Side-chain swaps in an antibody Fv against human yippee-like 1

The target is human protein yippee-like 1. The site is a set of strands and loops, with an exposed hydrophobic stretch bordered by charged side chains.

Target sequence: MVKMTKSKTFQAYLPNCHRTYSCIHCRAHLANHDELISKSFQGSQGRAYLFNSVVNVGCGPAEERVLLTGLHAVADIYCENCKTTLGWKYEHAFESSQKYKEGKFIIELAHMIKDNGWE

Starting Fv: VH: EVQLVESGGGLVKPGGSLRLSCAASGFTFSDYIMHWVRQTPEKRLEWVATIGAKGDKTYFPDSVKGRFTISRDNAKNSLYLQMNSLRAEDTAVYYCARDLFGDEYDDQVVIGVWGQGTTVTVSS VL: DIVMTQTPLSLSVTPGQPASISCKSSQRLRPLMGTTDLNWYLQKPGQSPQLLIYYVSNRASGVPDRFSGSGSGTDFTLKISRVEAEDVGVYYCMQLTKRPFTFGGGTKVEIK

Predicted starting complex, target first:
Amino acid sequence: MVKMTKSKTFQAYLPNCHRTYSCIHCRAHLANHDELISKSFQGSQGRAYLFNSVVNVGCGPAEERVLLTGLHAVADIYCENCKTTLGWKYEHAFESSQKYKEGKFIIELAHMIKDNGWE
Amino acid sequence: EVQLVESGGGLVKPGGSLRLSCAASGFTFSDYIMHWVRQTPEKRLEWVATIGAKGDKTYFPDSVKGRFTISRDNAKNSLYLQMNSLRAEDTAVYYCARDLFGDEYDDQVVIGVWGQGTTVTVSS
Amino acid sequence: DIVMTQTPLSLSVTPGQPASISCKSSQRLRPLMGTTDLNWYLQKPGQSPQLLIYYVSNRASGVPDRFSGSGSGTDFTLKISRVEAEDVGVYYCMQLTKRPFTFGGGTKVEIK
């Protein structure tokens, strides 16, 4: 195999003592379980988790869309290491009841695995 | 069973006003974005208005913006469309519609459940 | 505004035969959150429209598996693998990716 890339290194690593979620395709660290806000989200590919912060994640352009929870500005997010789709980021929420999501990240469970620190 | 029943349609002269109502039942009304969609005599479907589940944000196409107001009373499970400065091109069957999913999902809107419609005729 | 163009305008089908309806948008319908907000409705004679397909390819509850949707970008297709008498009516596509939300002009399906 001649075309194996050598540029796929993680931009950041999470401490091994924390329960960690990683990208299912490339095992880049994505989020600390301690940053989990809610497990109660649903995306097009099933259950999704809302995180306060993530690592090794890139954002696409934000767009305004009317969602089932009202108008939001939302950007798709992807694994910075392997470019696989992960979920989305809430850039803005226009309904007052939805403001808690601003600046937060959704990762769909189909795109991540539990990695370090789990029993 | 989900039901949406529109009322308040009728004949009105150009420049007049009319208020449509939609009575909702069979679901938790306050969990859903609601819409109005109309069907012209030529059978074209046109989006008219959208209102957030809390009722604090509303959206309209330019063709009705400033003339139509959408509102809801979540305590009475009711959706309203106030239509002012009516024109001949507003003649249509007006449908009350609910999104397919409630706010336990967070994804793009889909107009899912439609009422039976109420007819508005704007004519001299 | 995004214009949605459906072809054909009408379709006369022998029962049991396939049917295909095209919906073309004047602008690319960009995916977001893993989906493209392009939906299909059927209005049977004397009835309100009913949701058939959402997000391009997902069948609504109770919709038979002979209905399928596909497409991306500007080109979308609804297929009926074997048309039945109950499938008669007018089919509409709708985009909700950009306001104002817009419908196609409709395709009438009849049995011959």
């Amino acid at each position: 195999m001649v075309k194996m890339t050598k540029s796929k290194t993680f931009q950041a690593y999470l401490p091994n003592c924390h329960r960690t979620y990683s990208c299912i395709h490339c095992r880049a660290h994505l989020a600390n379980h301690d940053e989990l806000i809610s497990k109660s989200f649903q995306g097009s590919q099933g259950r999704a988790y809302l995180f306060n912060s993530v690592v090794n994640v890139g954002c696409g352009p934000a767009e305004e869309r009317v969602l089932l929870t009202g108008l939001h500005a939302v950007a798709d997010i992807y694994c910075e290491n392997c470019k696989t789709t992960l979920g989305w980021k809430y850039e803005h929420a226009f309904e007052s009841s939805q403001k808690y999501k601003e600046g937060k990240f959704i990762i769909e469970l189909a795109h991540m695995i539990k990695d370090n620190g789990w029993e | 069973e989900v039901q949406l029943v529109e009322s308040g349609g009728g004949l009105v002269k150009p420049g007049g006003s009319l208020r449509l109502s939609c009575a909702a039942s069979g679901f938790t009304f306050s969990d859903y974005i609601m819409h109005w969609v109309r069907q012209t005599p030529e059978k074209r479907l046109e989006w008219v208005a959208t209102i957030g589940a809390k009722g604090d944000k509303t959206y309209f196409p330019d063709s009705v913006k400033g003339r139509f107001t959408i509102s809801r009373d979540n305590a009475k499970n009711s959706l309203y469309l106030q239509m002012n400065s009516l024109r001949a091109e507003d003649t249509a069957v007006y449908y009350c519609a609910r999104d397919l999913f409630g706010d336990e999902y967070d994804d793009q809107v889909v107009i899912g459940v439609w009422g039976q419609g109420t007819t508005v005729t704007v004519s001299s | 505004d995004i214009v949605m163009t459906q072809t054909p305008l009408s379709l006369s089908v022998t029962p049991g035969q396939p049917a295909s309806i095209s919906c073309k948008s004047s602008q690319r319908l960009r995916p977001l959150m893993g989906t493209t907000d392009l939906n299909w409705y059927l209005q049977k004679p004397g009835q309100s429209p009913q949701l058939l397909i959402y997000y391009v390819s997902n069948r609504a509850s109770g919709v038979p598996d002979r209905f399928s949707g596909s497409g991306s970008g500007t080109d979308f297709t609804l297929k009926i693998s074997r048309v039945e008498a109950e499938d008669v009516g007018v089919y509409y596509c709708m985009q909700l990716t950009k306001r104002p939300f817009t419908f196609g002009g409709g395709t009438k399906v009849e049995i011959k």

All structures and outcomes here are model predictions, and none has been tested at the bench. H: and L: mark the binder's heavy and light chains, and unprefixed residues belong to the target. Numbering is sequential along each chain.

The site centres on Val66, Leu67, Leu68 and Thr69, where a strand runs into a loop. CDR-H3 lies along this stretch, CDR-H2 sits near Leu71 and Glu95, and CDR-L1 covers Glu63, Arg65, Val74 and Trp88. Each variant is made from the current lead and compared with it, beginning with the starting Fv.

Variant 1 is L:R30W + L:L32W + L:T97D. L:Arg30 forms a salt bridge with Glu63, L:Leu32 rests against Arg65 and Val74, and both L:Arg30 and L:Thr97 make backbone hydrogen bonds to Arg65. After these swaps, the predicted affinity is far lower, and the lead is unchanged. The Fv cannot be placed reliably on the target. The bulky tryptophans may crowd CDR-L1, but no single swap can be blamed.

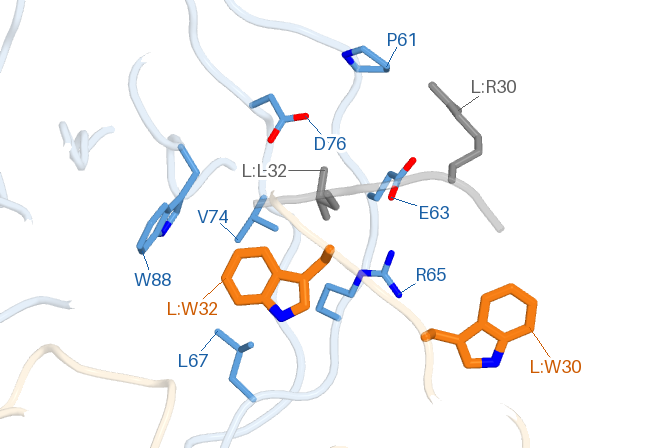
L:L32W and L:R30W near Glu63, Arg65, Val74 and Trp88, with old side chains in gray, new ones in orange and target residues in blue. Here and below, any dashes link polar atoms that lie close in one sampled model; only those that persist from model to model count as bonds in the text.

Variant 2 is H:V109L, in CDR-H3. H:Val109 pairs its backbone with that of Val66 and nestles against Val66 and Leu67. The predicted binding outcome, relative to the current lead, is a large loss, so valine stays. No dependable binding geometry emerges. Possibly the short, beta-branched valine suits the extended backbone and fits a space too tight for leucine.

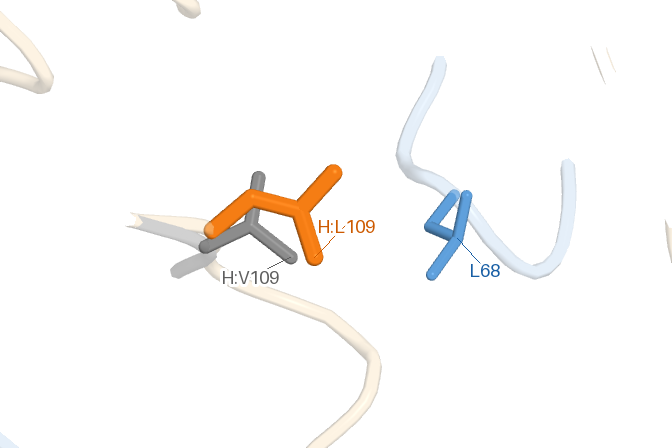
H:V109L with Leu68, the old binder superimposed on the new pose.

Variant 3 is H:K57Y, in CDR-H2, where H:Lys57 leans on Phe94 and Glu95. Given this swap, the variant is expected to surpass the current lead in binding, and it becomes the lead. H:Tyr57 hydrogen-bonds to the Leu68 backbone and lies against Thr69, Gly70 and Glu95. Nearby, H:Tyr59 gains hydrogen bonds to Glu95 and the Leu71 backbone, and H:Asp56 is no longer close to the like-charged Glu95. The ring probably fits this loop better than a flexible lysine, enough to outweigh the backbone hydrogen bonds lost at H:Val109 and L:Thr97.

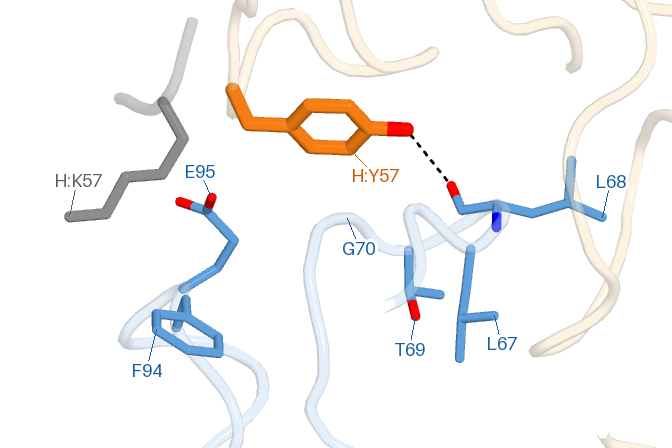
H:K57Y with Leu68, Thr69, Gly70, Phe94 and Glu95.

Variant 4 is H:Q108P, replacing a CDR-H3 glutamine that hydrogen-bonds to Arg65. After the swap, the modelled affinity is about the same, and the lead stands. H:Pro108 touches Leu67 instead, while H:Tyr105 and H:Asp107 reach Gly43. This looks like an even trade of a polar contact for a nonpolar one.

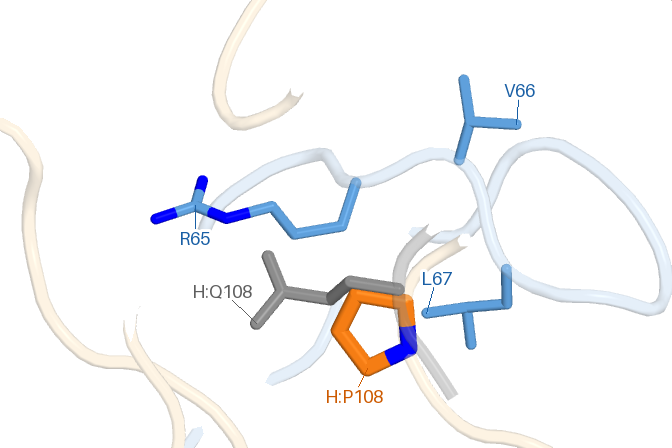
H:Q108P beside Arg65, Val66 and Leu67.

Variant 5 is H:D106G. In CDR-H3, H:Asp106 hydrogen-bonds to Thr69 and Tyr90 and forms a salt bridge with Lys101. Against the current lead, the computed binding outcome is a wash, and the swap is not kept. Glycine makes no lasting contact with the target. The aspartate's interactions may only just repay the cost of stripping water from its charge.

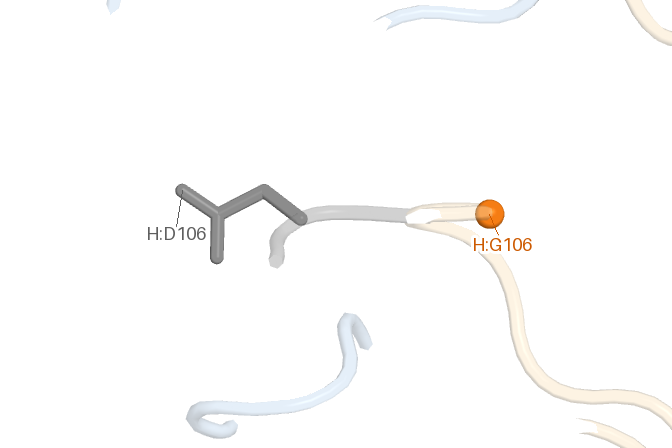
H:D106G, with the old binder overlaid on the new pose and no target residue near enough to draw.

Variant 6 is L:M33F, in CDR-L1. L:Met33 sits among Leu67, Val74 and Trp88, with a backbone hydrogen bond to Asp76. Given this swap, the variant is expected to fall far short of the current lead in binding, and it is dropped. L:Phe33 touches Asp76, Gly87 and Trp88 but loses Leu67, Val74 and the hydrogen bond. A rigid ring probably adapts to this pocket less well than methionine does.

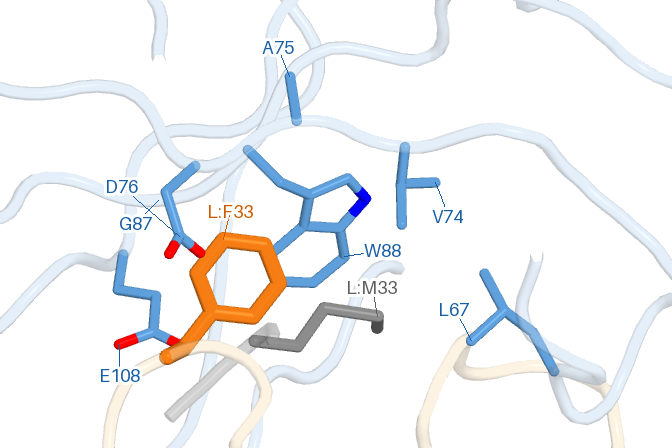
L:M33F with Leu67, Val74, Asp76, Gly87 and Trp88.

Variant 7 is L:T97D alone. In the current lead, L:Thr97 of CDR-L3 rests against Arg65. After the swap, the predicted affinity is essentially unchanged, so threonine stays. L:Asp97 forms a salt bridge with Arg65, perhaps offset by desolvation. This suggests that the loss in variant 1 involves one or both tryptophans, although the background differs.

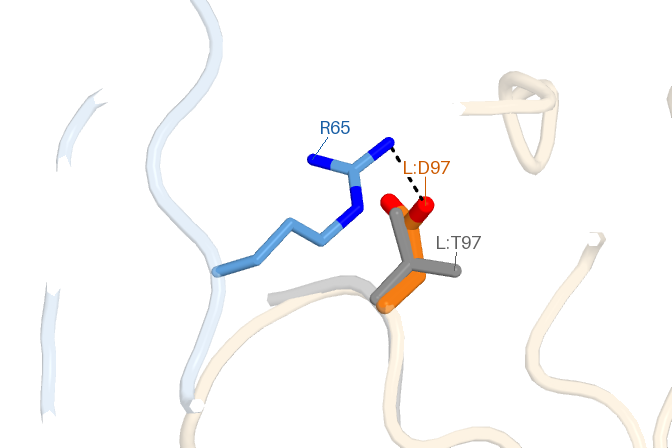
L:T97D next to Arg65.

Variant 8 is L:M33E, again replacing the methionine that contacts Leu67, Val74, Trp88 and Asp76. Compared with the current lead, the modelled binding outcome is a large loss, and the swap is discarded. The complex is too uncertain to read contacts from. A carboxylate would likely be unwelcome among hydrophobic side chains and beside the acidic Asp76.

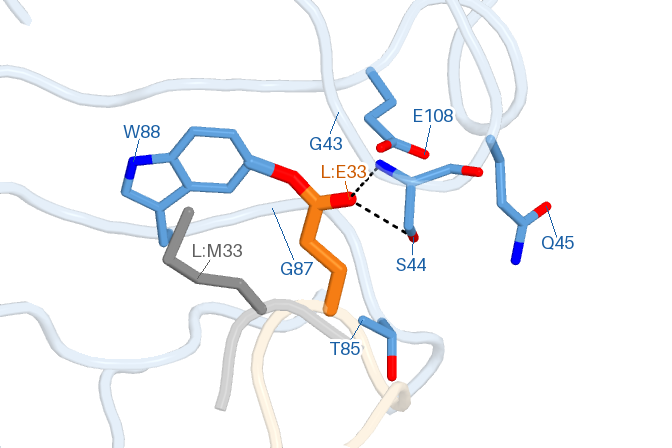
L:M33E with Ser44, Gln45, Trp88 and Glu108.

Variant 9 is H:Q108D + L:R30E + L:T97Q. All three original residues contact Arg65, and L:Arg30 also pairs with Glu63. Given these swaps, the variant is expected to bind far more weakly than the current lead, which stays. With no trustworthy placement of the Fv, contacts cannot explain the result. Changing several neighbours of Arg65 together may disturb more than changing any one.

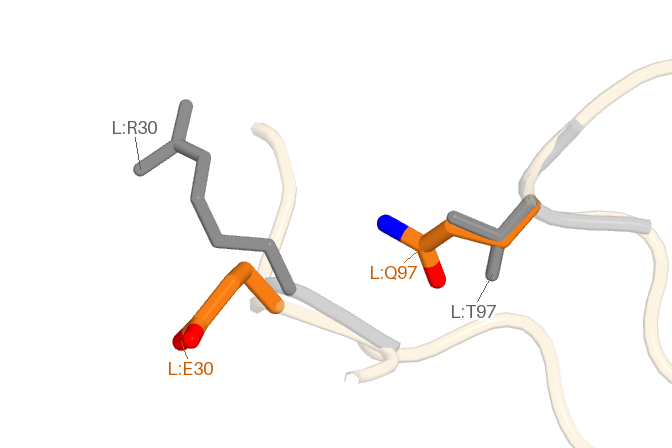
L:R30E and L:T97Q, with the old binder overlaid on the new pose and no target residue within drawing range.

Variant 10 is H:D107L + H:Q108P + L:R99L. H:Asp107 pairs backbone to backbone with Leu68, H:Gln108 hydrogen-bonds to Arg65, and L:Arg99 of CDR-L3 lies against Val66 and Leu71. After these swaps, the predicted affinity is higher, and all three enter the lead. H:Leu107 keeps the backbone bond and adds contact with Gly43, H:Pro108 meets Leu67, and L:Leu99 touches Val66. H:Val109 regains its backbone bond to Val66, and L:Asp37 forms a salt bridge with Arg65. Nonpolar residues plausibly suit this greasy stretch better. The proline alone is neutral in variant 4, so the gain seems to need at least one of the leucines.

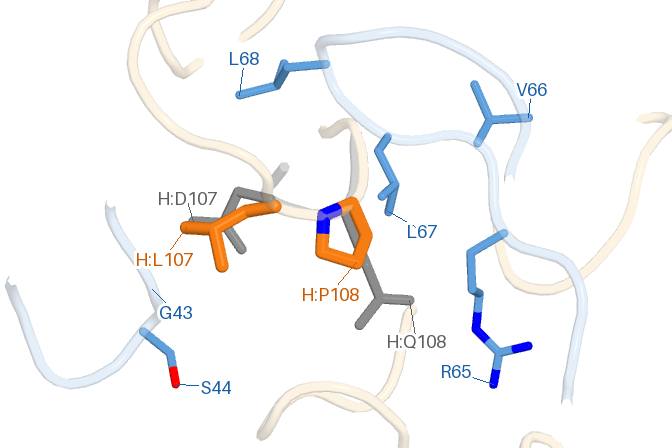
H:D107L and H:Q108P with Gly43, Ser44 and Arg65 through Leu68.

Variant 11 is H:I33W + H:L107D + L:P31H. H:Ile33 of CDR-H1 touches Leu68, H:Leu107 contacts Gly43 and the Leu68 backbone, and L:Pro31 only grazes Arg65 and Asp76. The predicted binding outcome against the current lead is a wash, and none is kept. H:Trp33 spreads over Val66, Leu67, Leu68 and Gly70 and hydrogen-bonds to the Leu68 backbone, while H:Tyr57 loses its own bond there. H:Asp107 gives up Gly43, and L:His31 remains peripheral. Gains and losses may be cancelling.

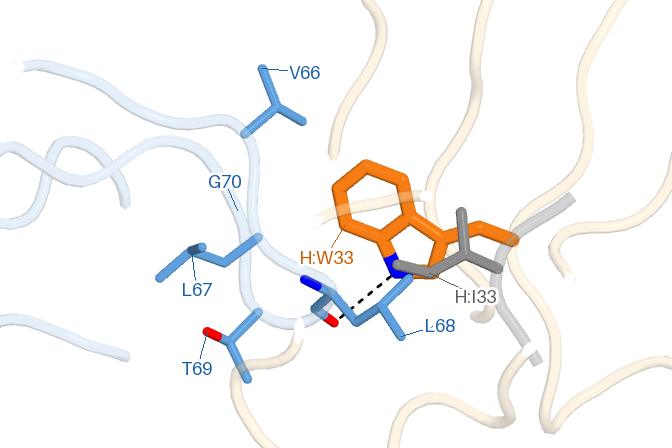
H:I33W alongside Val66 through Gly70.

Variant 12 is L:R30D, reversing the charge of the arginine that pairs with Glu63 and makes a backbone hydrogen bond to Arg65. Given this swap, the variant is expected to roughly equal the current lead in binding, and arginine stays. L:Asp30 keeps the backbone bond but sits near the like charge of Glu63, and the L:Asp37 salt bridge disappears. The backbone contact may matter more here than the charge.

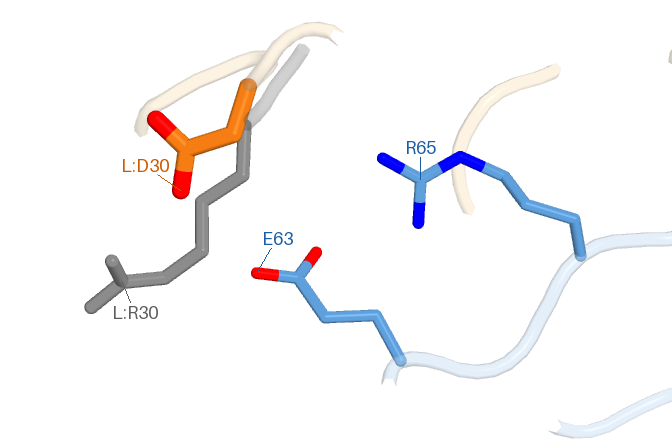
L:R30D with Glu63 and Arg65.

Variant 13 is H:D103I, in CDR-H3, where H:Asp103 just brushes Leu68. After the swap, the computed affinity is slightly higher, and this becomes the lead. H:Ile103 is equally marginal in its contact with Leu68, so contacts do not explain the gain. Removing a charge near a hydrophobic patch might help a little.

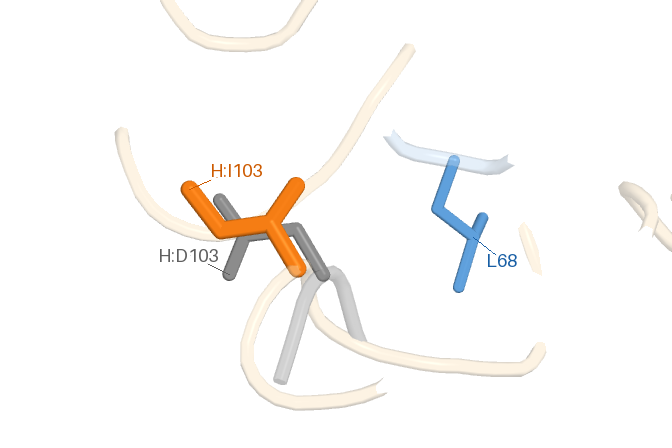
H:D103I near Leu68.

Variant 14 is L:M33F on the updated lead, where L:Met33 contacts Leu67, Val74 and Trp88 and makes backbone hydrogen bonds to Ser44 and Asp76. The predicted binding outcome is a loss, so methionine stays. This time L:Phe33 keeps all those partners, though H:Val109 loses Leu67 and L:Leu32 loses Glu63. The ring may fit only at some cost to its surroundings.

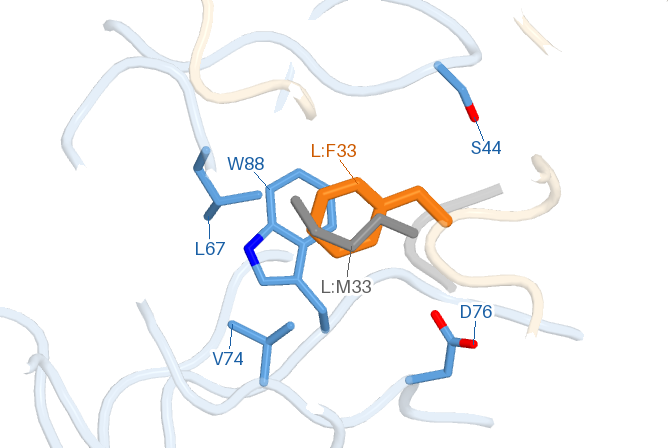
L:M33F with Ser44, Leu67, Val74, Asp76 and Trp88.

The best design overall is variant 13, carrying H:K57Y + H:D103I + H:D107L + H:Q108P + L:R99L. It is predicted to bind far better than the starting Fv, and its interface is modelled with confidence.

Final Fv: VH: EVQLVESGGGLVKPGGSLRLSCAASGFTFSDYIMHWVRQTPEKRLEWVATIGAKGDYTYFPDSVKGRFTISRDNAKNSLYLQMNSLRAEDTAVYYCARDLFGIEYDLPVVIGVWGQGTTVTVSS VL: DIVMTQTPLSLSVTPGQPASISCKSSQRLRPLMGTTDLNWYLQKPGQSPQLLIYYVSNRASGVPDRFSGSGSGTDFTLKISRVEAEDVGVYYCMQLTKLPFTFGGGTKVEIK

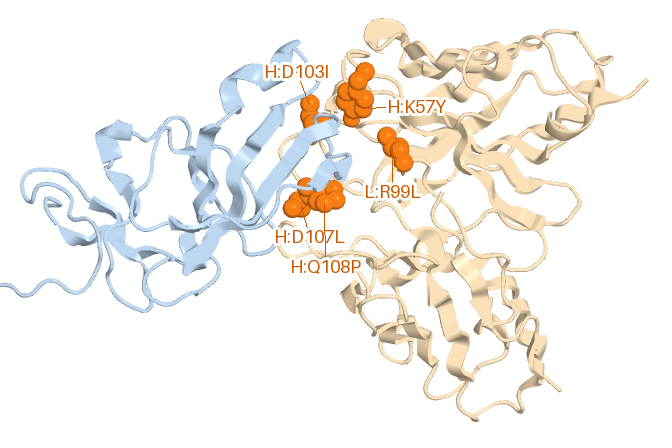
The whole final complex, with the target in pale blue, the binder in pale orange and side chains that differ from the start as orange spheres.

For this target, the predictions favor a CDR-H3 that pairs its backbone with Val66 and Leu68 and offers nonpolar side chains along that stretch. That means a compact H:Val109, with H:Leu107, H:Pro108 and the light chain's L:Leu99 supported as a set. On either side, they favor a tyrosine at H:57 against the Leu68 to Gly70 loop and a flexible, hydrophobic methionine at L:33 among Leu67, Val74 and Trp88. Salt bridges count for less, since removing those of H:Asp106 or L:Arg30, or adding one at L:97, leaves predicted binding about level. The predictions argue against leucine at H:109, phenylalanine or glutamate at L:33, and combinations of bulky or acidic swaps around Arg65.